A tyrosine at the head of a helix, just past a short glycine-lysine-proline loop, was the landmark of this site on a DUF4890 domain-containing protein from Flavobacteriaceae. The binder was a nanobody of 119 residues, ranked through a series of variants. Every complex described here was modeled, and every binding outcome was predicted rather than measured.

Target sequence: MKKIVLILLVVVSFSTTTYGQSKWHEKQNNYFVEQAGKEFGLKNDQKKELKEKRMEMIMSFVNSNKALKNGELTKEQQKEKRREASKKFNSYFSQLVGKPYAEVEPFLKRMRDEIKNLK

Starting nanobody: EVQLVESGGGLVKPGGSLRLSCAASGFTFSEYQMFWFRQAPGKEREFVSAIGEGLPPRYADSVKGRFTISRDNAKNSLYLQMNSLRAEDTAVYYCVTELLRGGKRVDYWGQGTLVTVSS

Here is the predicted structure of the unmutated complex.
């Protein structure tokens, strides 16, 4: 019972995108994944993996912001957690698309601008 | 100072094997992903393989099943085992890493090692 319940809770926690995250985060993430698929020729399984990995980064940002508001982190600690999450994702993304950072950086900058303007 | 030094290139007949090595220094090797890229005469650099940061190895479709990437963190060394070599594998092979320096991501490339596959 206890191990089964823990496994289910962990699986549900790993799928936090369906839990309580806003439609906004899901919309942003789907946009990124579709644009990356077009730009870098990603297969469907790669797009699914990318969607999950990028949502992990989004959730790290959400959780660090909440921890700052709750007084559980200082502003400096919150910035560090965001840097670590971003570093992890960017390294993953370069590996996924098979290109060094210099070749993916223009796409990443474009995504930040385009996602910021999604309504 | 970051240094990446490739070795193990040479002349080999089609169907043969080579093992490339890359000696790395000037950064914490185990914490960063590593890449192999190659550049054939008159062609753009192309992705070959990547390994690191708790992710499974990735390969270009053209080398899957023939090439194996590995690393030895104790020796700060990256390897590429190349089997079943073909004429189209002829290229300069580069060891590459992506580091964070001063808040910026910077790609570092070795000098390359030449692999020639010819009858």
């Amino acid at each position: 019972m206890k191990k089964i319940v823990l496994i289910l809770l962990v699986v549900v926690s790993f799928s936090t995108t369906t839990y309580g995250q806003s439609k906004w985060h899901e919309k942003q993430n789907n946009y990124f994944v579709e644009q990356a698929g077009k730009e870098f020729g990603l297969k469907n399984d790669q797009k699914k993996e990318l969607k999950e990995k990028r949502m992990e980064m989004i959730m790290s940002f959400v959780n660090s912001n909440k921890a700052l508001k709750n007084g559980e982190l200082t502003k400096e600690q919150q910035k560090e957690k965001r840097r670590e999450a971003s570093k992890k994702f960017n390294s993953y993304f370069s590996q996924l698309v098979g290109k060094p950072y210099a070749e993916v950086e223009p796409f990443l900058k474009r995504m930040r601008d385009e996602i910021k303007n999604l309504k | 100072e970051v240094q990446l030094v490739e070795s193990g290139g040479g002349l080999v007949k089609p169907g043969g094997s080579l093992r490339l090595s890359c000696a790395a220094s000037g950064f914490t090797f185990s914490e960063y992903q590593m890449f192999w890229f190659r550049q054939a005469p008159g062609k753009e650099r192309e992705f070959v393989s990547a390994i690191g940061e708790g992710l499974p190895p990735r390969y270009a479709d053209s080398v899957k099943g023939r090439f194996t990437i590995s690393r030895d963190n104790a020796k700060n060394s990256l390897y590429l085992q190349m089997n079943s070599l073909r004429a189209e594998d002829t290229a300069v092979y580069y060891c590459v890493t992506e580091l964070l320096r001063g808040g910026k991501r910077v790609d570092y490339w070795g000098q390359g090692t030449l692999v020639t596959v010819s009858s």

Numbering runs sequentially along each chain, with no antibody scheme. At the start, the binder's CDR1 and CDR2 lay along the target helix spanning K87 to L96, framework aromatics covered the target's G98 to P100 loop, and CDR3 met the tyrosine, Y101.

Under the first step, I51L+R58K in CDR2, the predicted affinity moved downward. Binder R58 had formed a salt bridge with target E49 and rested against Q95 and L96, while binder I51 only grazed Q95. The variant could not be placed reliably on the target. The arginine had more to lose, but the mutations were not separated here.

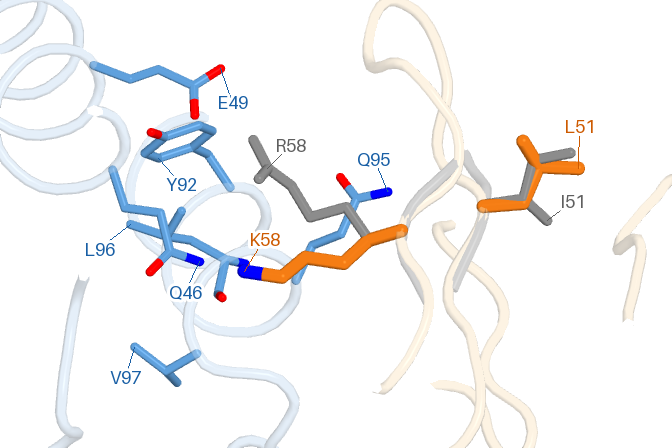
I51L+R58K laid onto the earlier pose near target E49, Q95 and L96, with old side chains gray, new ones orange and target residues blue. Dashes in these pictures mark polar contacts in a single prediction; some don't hold up in repeat predictions, and the text doesn't count them.

Engineered into the running best, the CDR3 mutation D107P tightened predicted binding and was carried forward. The aspartate had hydrogen-bonded to the backbone of target Y101 and A102, whereas proline simply leaned on A102. However, binder E98 now reached target P100 and bonded to the Y101 backbone. The first turn of a helix exposes amide groups that suit a carboxylate, so the glutamate may have taken over that job.

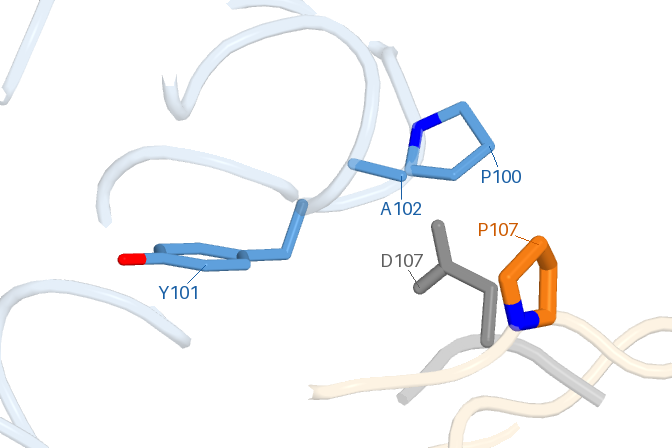
D107P beside target P100, Y101 and A102.

R105L, also in CDR3, was a predicted loss for binding. The arginine had hydrogen-bonded to target S91 and the K87 backbone while lying against Y101. Leucine kept only the tyrosine contact, and a new bond from binder Q33 to target Q95 apparently did not make up the difference.

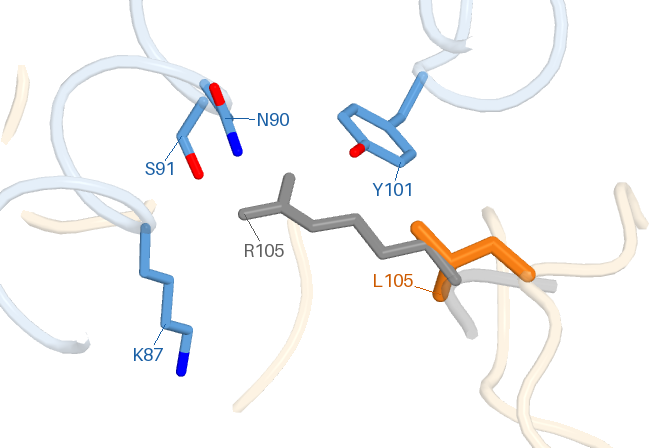
R105L among target K87, N90, S91 and Y101.

With E98M in CDR3, the modeled association seemed to deteriorate sharply, and no dependable pose emerged. The glutamate had been accepting hydrogen bonds from the backbone of target Y101 and A102. Methionine has similar reach but no carboxylate, and with proline at binder position 107, that helix end was probably left without a partner.

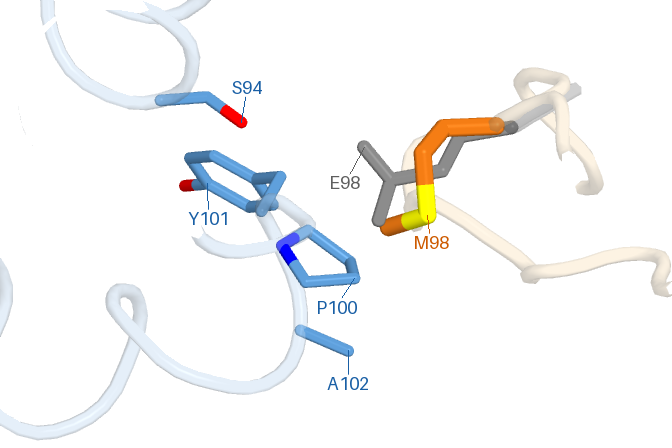
E98M laid onto the earlier pose near target S94, P100, Y101 and A102.

The modeled complex bearing R105W was likely no different in strength from the running best, and the mutation was not kept. Like leucine, tryptophan held on to target Y101 and gave up the bonds to K87 and S91, while binder Q33 gained one to target Q95. Its broad ring may have compensated better than leucine could, although the contacts did not distinguish them.

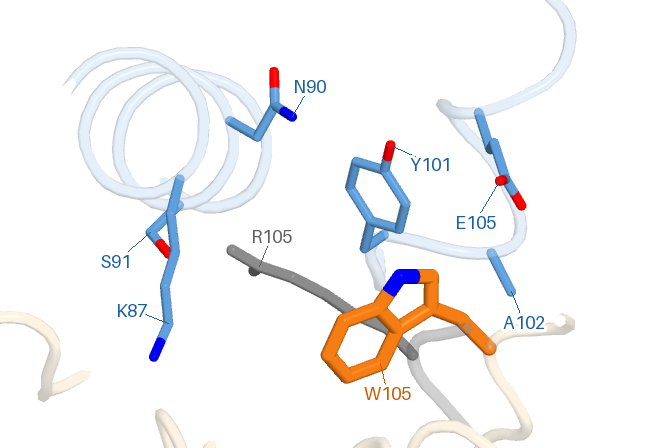
R105W among target K87, N90, S91 and Y101.

With E98D applied, predicted binding was enhanced, and this became the running best. Aspartate preserved the packing against target P100 and Y101 and the bonds to the Y101 and A102 backbone. Nearby, binder Q33 gained hydrogen bonds to target S94 and Q95, and binder F35 reached target K99. Holding the same anchor on a shorter side chain presumably let CDR1 settle closer.

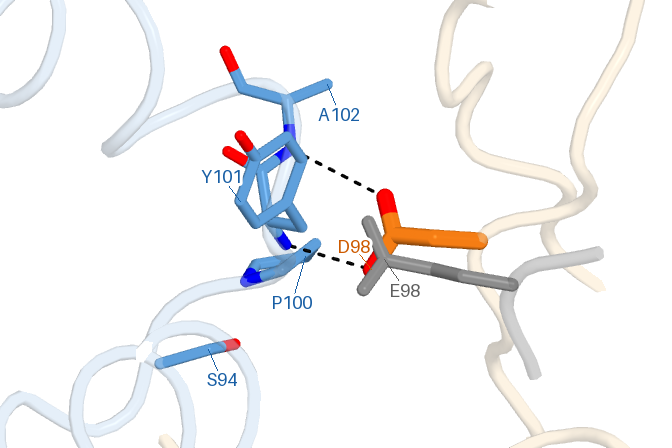
E98D beside target S94, P100, Y101 and A102.

Under F35W+E53Q, the computed affinity fell. The tryptophan in CDR1 spread across target S94, Q95, G98 and K99, but binder Q33 traded its bonds to S94 and Q95 for one to the target's S91 backbone. In CDR2, neutralizing E53 removed a salt bridge to target K87 and contact with S91. Crowding, the missing charge or both could have been responsible.

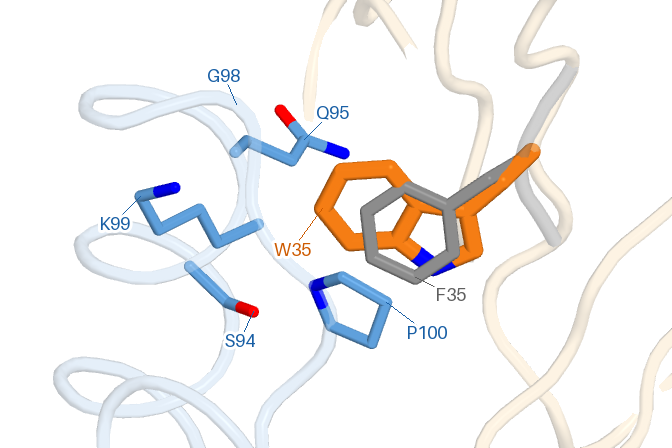
F35W against target S94, Q95, G98, K99 and P100.

Introduced into CDR1 of the running best, Q33T greatly loosened predicted binding. Glutamine had stretched past target S91 to hydrogen-bond with S94 and Q95. Threonine bonded to S91 instead and merely touched Q95, while binder E53 lost its contact with S91. The short, branched side chain probably could not span the same distance.

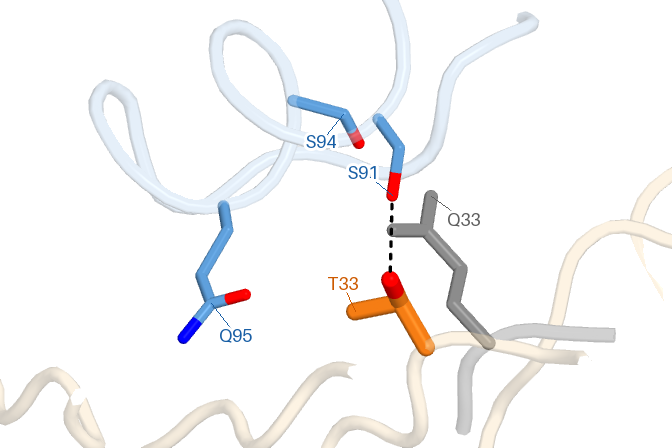
Q33T facing target S91, S94 and Q95.

R58Q+D98V was a large loss for predicted binding, and the model found no convincing placement. The step removed both the binder's positive charge opposite target E49 and its carboxylate at the Y101 and A102 backbone. Either loss might have been costly, and their shares could not be assigned.

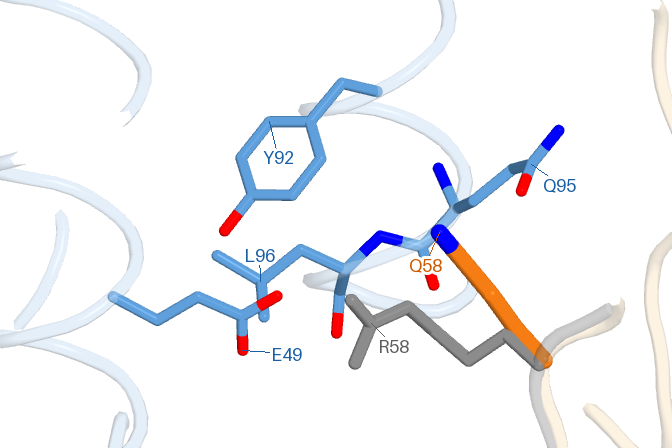
R58Q laid onto the earlier pose near target E49, Y92, Q95 and L96.

With Q33N, the computed association seemed to weaken severely. Asparagine kept the amide but bonded to the side chain and backbone of target S91, leaving S94 and Q95. Binder F37 also came off target K99, and binder E53 off S91. Taken with the threonine result, this suggested that the position needed glutamine's length as well as its polarity.

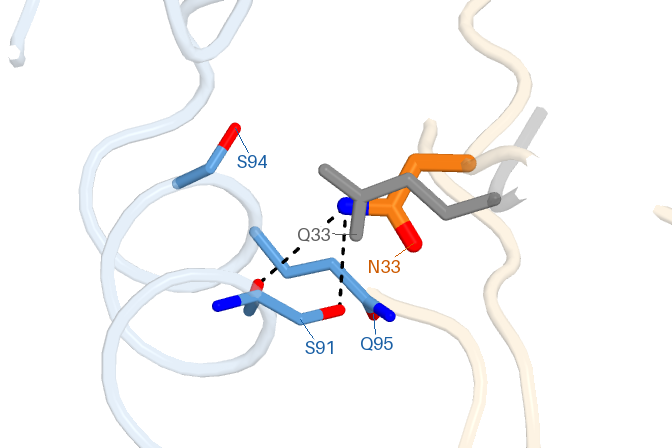
Q33N facing target S91, S94 and Q95.

The complex bearing E31Y was predicted to be looser than with the running best. This CDR1 glutamate had only brushed target K87, and tyrosine found no lasting contact. A weak attraction to the lysine may have been lost, but the contacts did not really explain the result.

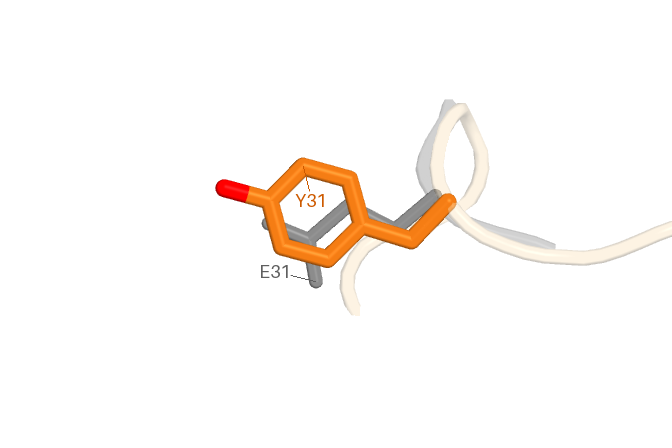
E31Y, with no target residue close enough to be drawn.

With P107D applied, modeled binding was enhanced, and the restored aspartate was carried forward. Where proline had only touched target A102, it lay against P100 and Y101 and bonded to the Y101 and A102 backbone. Binder D98 gave up its contact with P100, while binder F35, E53 and L100 gained interactions with target S94, S91 and K87, respectively. Proline had been preferred alongside binder E98, so the choice at 107 appeared to depend on position 98. Perhaps the shorter acid there left room for another carboxylate.

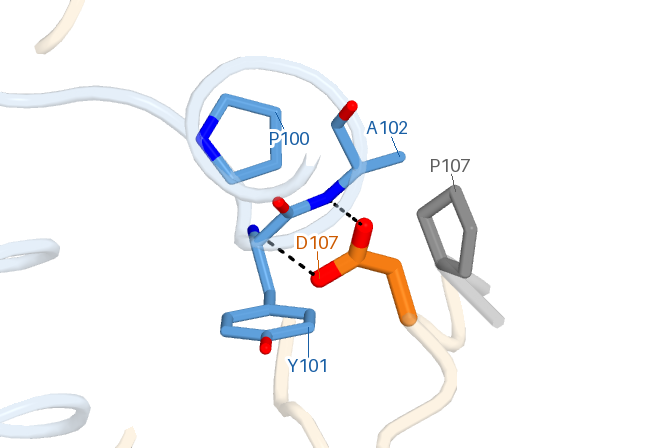
P107D beside target P100, Y101 and A102.

Under R105L, now on this new background, the predicted affinity moved steeply downward. Leucine touched target N90 and Y101 but again could not bond to S91 or the K87 backbone. Hydrogen bonds from binder Q33 and G52 to target Q95, and from binder E53 to target S91, disappeared too. A new salt bridge between binder K104 and target E105 evidently did not offset these losses along the helix.

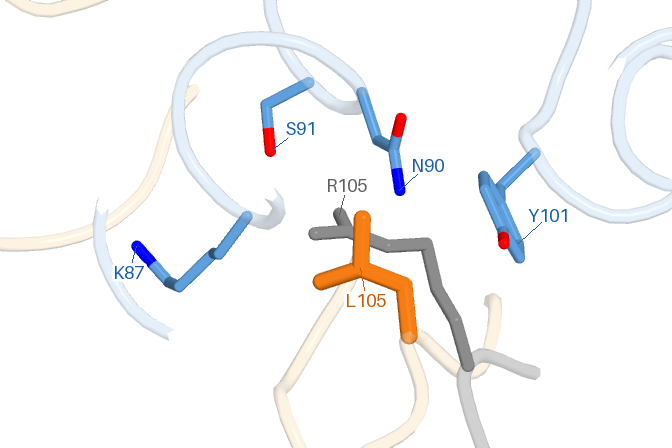
R105L among target K87, N90, S91 and Y101.

Built into the running best, F35Y loosened computed binding by a wide margin. Phenylalanine had sat against target S94 and Q95, whereas tyrosine scarcely met S94. Binder G52 and E53 lost their hydrogen bonds to the helix, and binder F37 left target G98. The added hydroxyl may have found neither room nor a partner in this part of the interface.

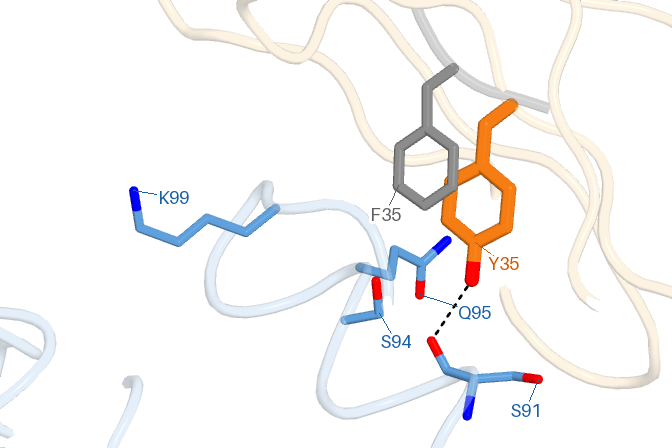
F35Y near target S91, S94, Q95 and K99.

L55W in CDR2 was a heavy predicted loss for binding. Leucine had nestled against target Y92 and Q95. Tryptophan kept Y92 but exchanged Q95 for the target's K53 and K88, and binder E53 lost its bond to target S91. The indole was probably too bulky for the leucine's seat, and reaching other residues did not repay the move.

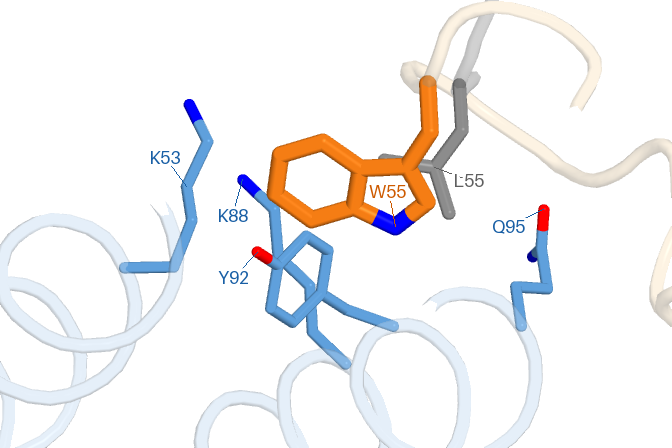
L55W among target K53, K88, Y92 and Q95.

With R105I, the modeled association seemed to deteriorate drastically. Isoleucine retained target Y101 but lost the bonds to K87 and S91, and binder G52, E53 and L100 shed interactions along the same helix. Binder R45 did gain a salt bridge to target E103. As with leucine, a small aliphatic group appeared to be a poor substitute for arginine's long, flat-ended side chain.

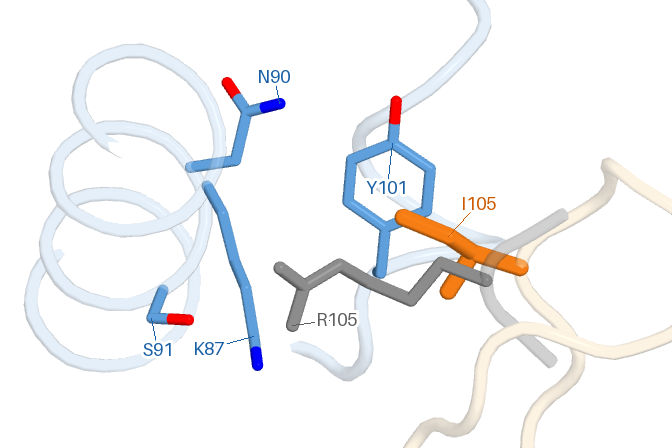
R105I among target K87, N90, S91 and Y101.

The modeled complex bearing F29L+F35L was likely tighter than with the running best, and both CDR1 mutations were kept. Position 29 made no steady contact before or after, and L35 only skimmed target S94 and Q95, where phenylalanine had packed. Binder L55 gained target K88, while binder G52 and E53 lost hydrogen bonds. These contacts did not explain the gain, especially as F35Y had lost the same bonds. Smaller side chains may have eased the fit, but neither mutation could be credited alone.

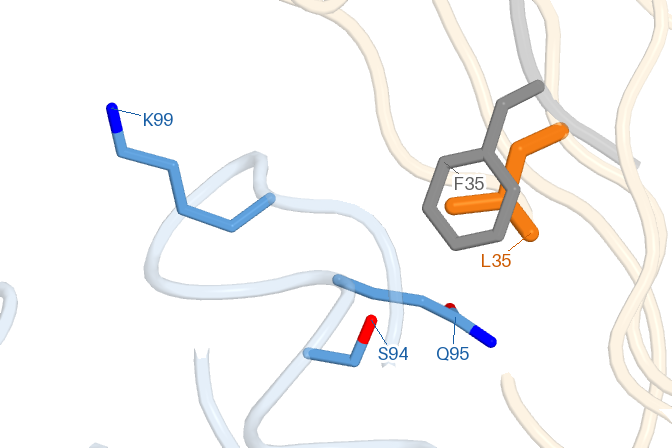
F35L near target S94, Q95 and K99.

With R58K applied by itself, predicted binding was greatly reduced. Lysine kept the positive charge and the contact with target Q95, yet lost the E49 salt bridge and the packing against L96. Arginine's longer reach and broad guanidinium were presumably needed to engage these residues together.

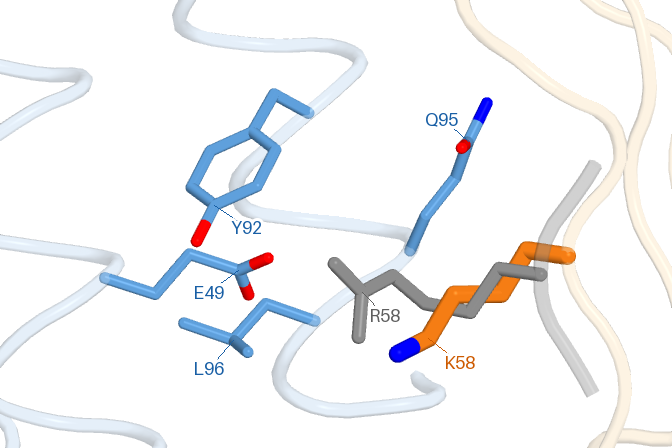
R58K among target E49, Y92, Q95 and L96.

The best design overall carried F29L+F35L+E98D, with position 107 back at its original aspartate. Its predicted binding ranked far above that of the start, and its interface was modeled with confidence.

Final nanobody: EVQLVESGGGLVKPGGSLRLSCAASGFTLSEYQMLWFRQAPGKEREFVSAIGEGLPPRYADSVKGRFTISRDNAKNSLYLQMNSLRAEDTAVYYCVTDLLRGGKRVDYWGQGTLVTVSS

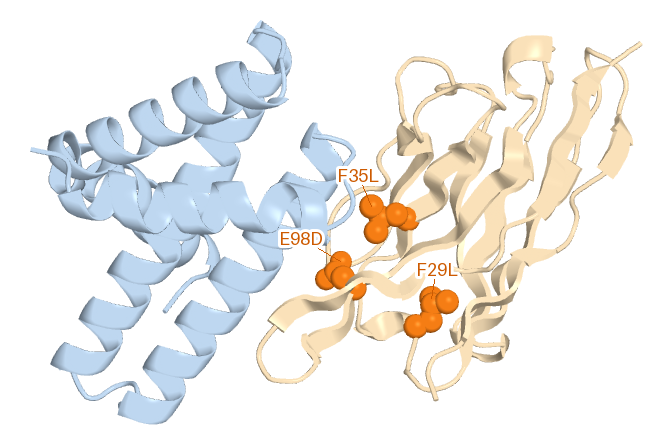
The whole final complex, with the target pale blue, the binder pale orange and the side chains that differ from the start as orange spheres.

Taken together, the predictions favored carboxylates at the helix end formed by target Y101 and A102, best supplied by aspartates at binder positions 98 and 107. Along the preceding helix they favored long polar side chains: binder Q33 to reach target Q95, binder R58 to bridge to target E49 while covering Q95 and L96, and binder R105 to bond with target K87 and S91 beside Y101. Of the replacements tried at 105, only tryptophan held level, and that was on an earlier background.

Modest hydrophobic residues suited the other tested contacts, with leucine at binder 55 against target Y92, and leucine at 35 when paired with leucine at 29. Binder F37, F47 and W109 covered the target loop, and binder R45, E53 and D61 paired with target E103, K87 and K43, respectively, although none of these was tested alone. The predictions argued against shortening binder 33, putting lysine at 58, removing the acid at 98, placing leucine or isoleucine at 105, and adding bulk at 31, 35 or 55.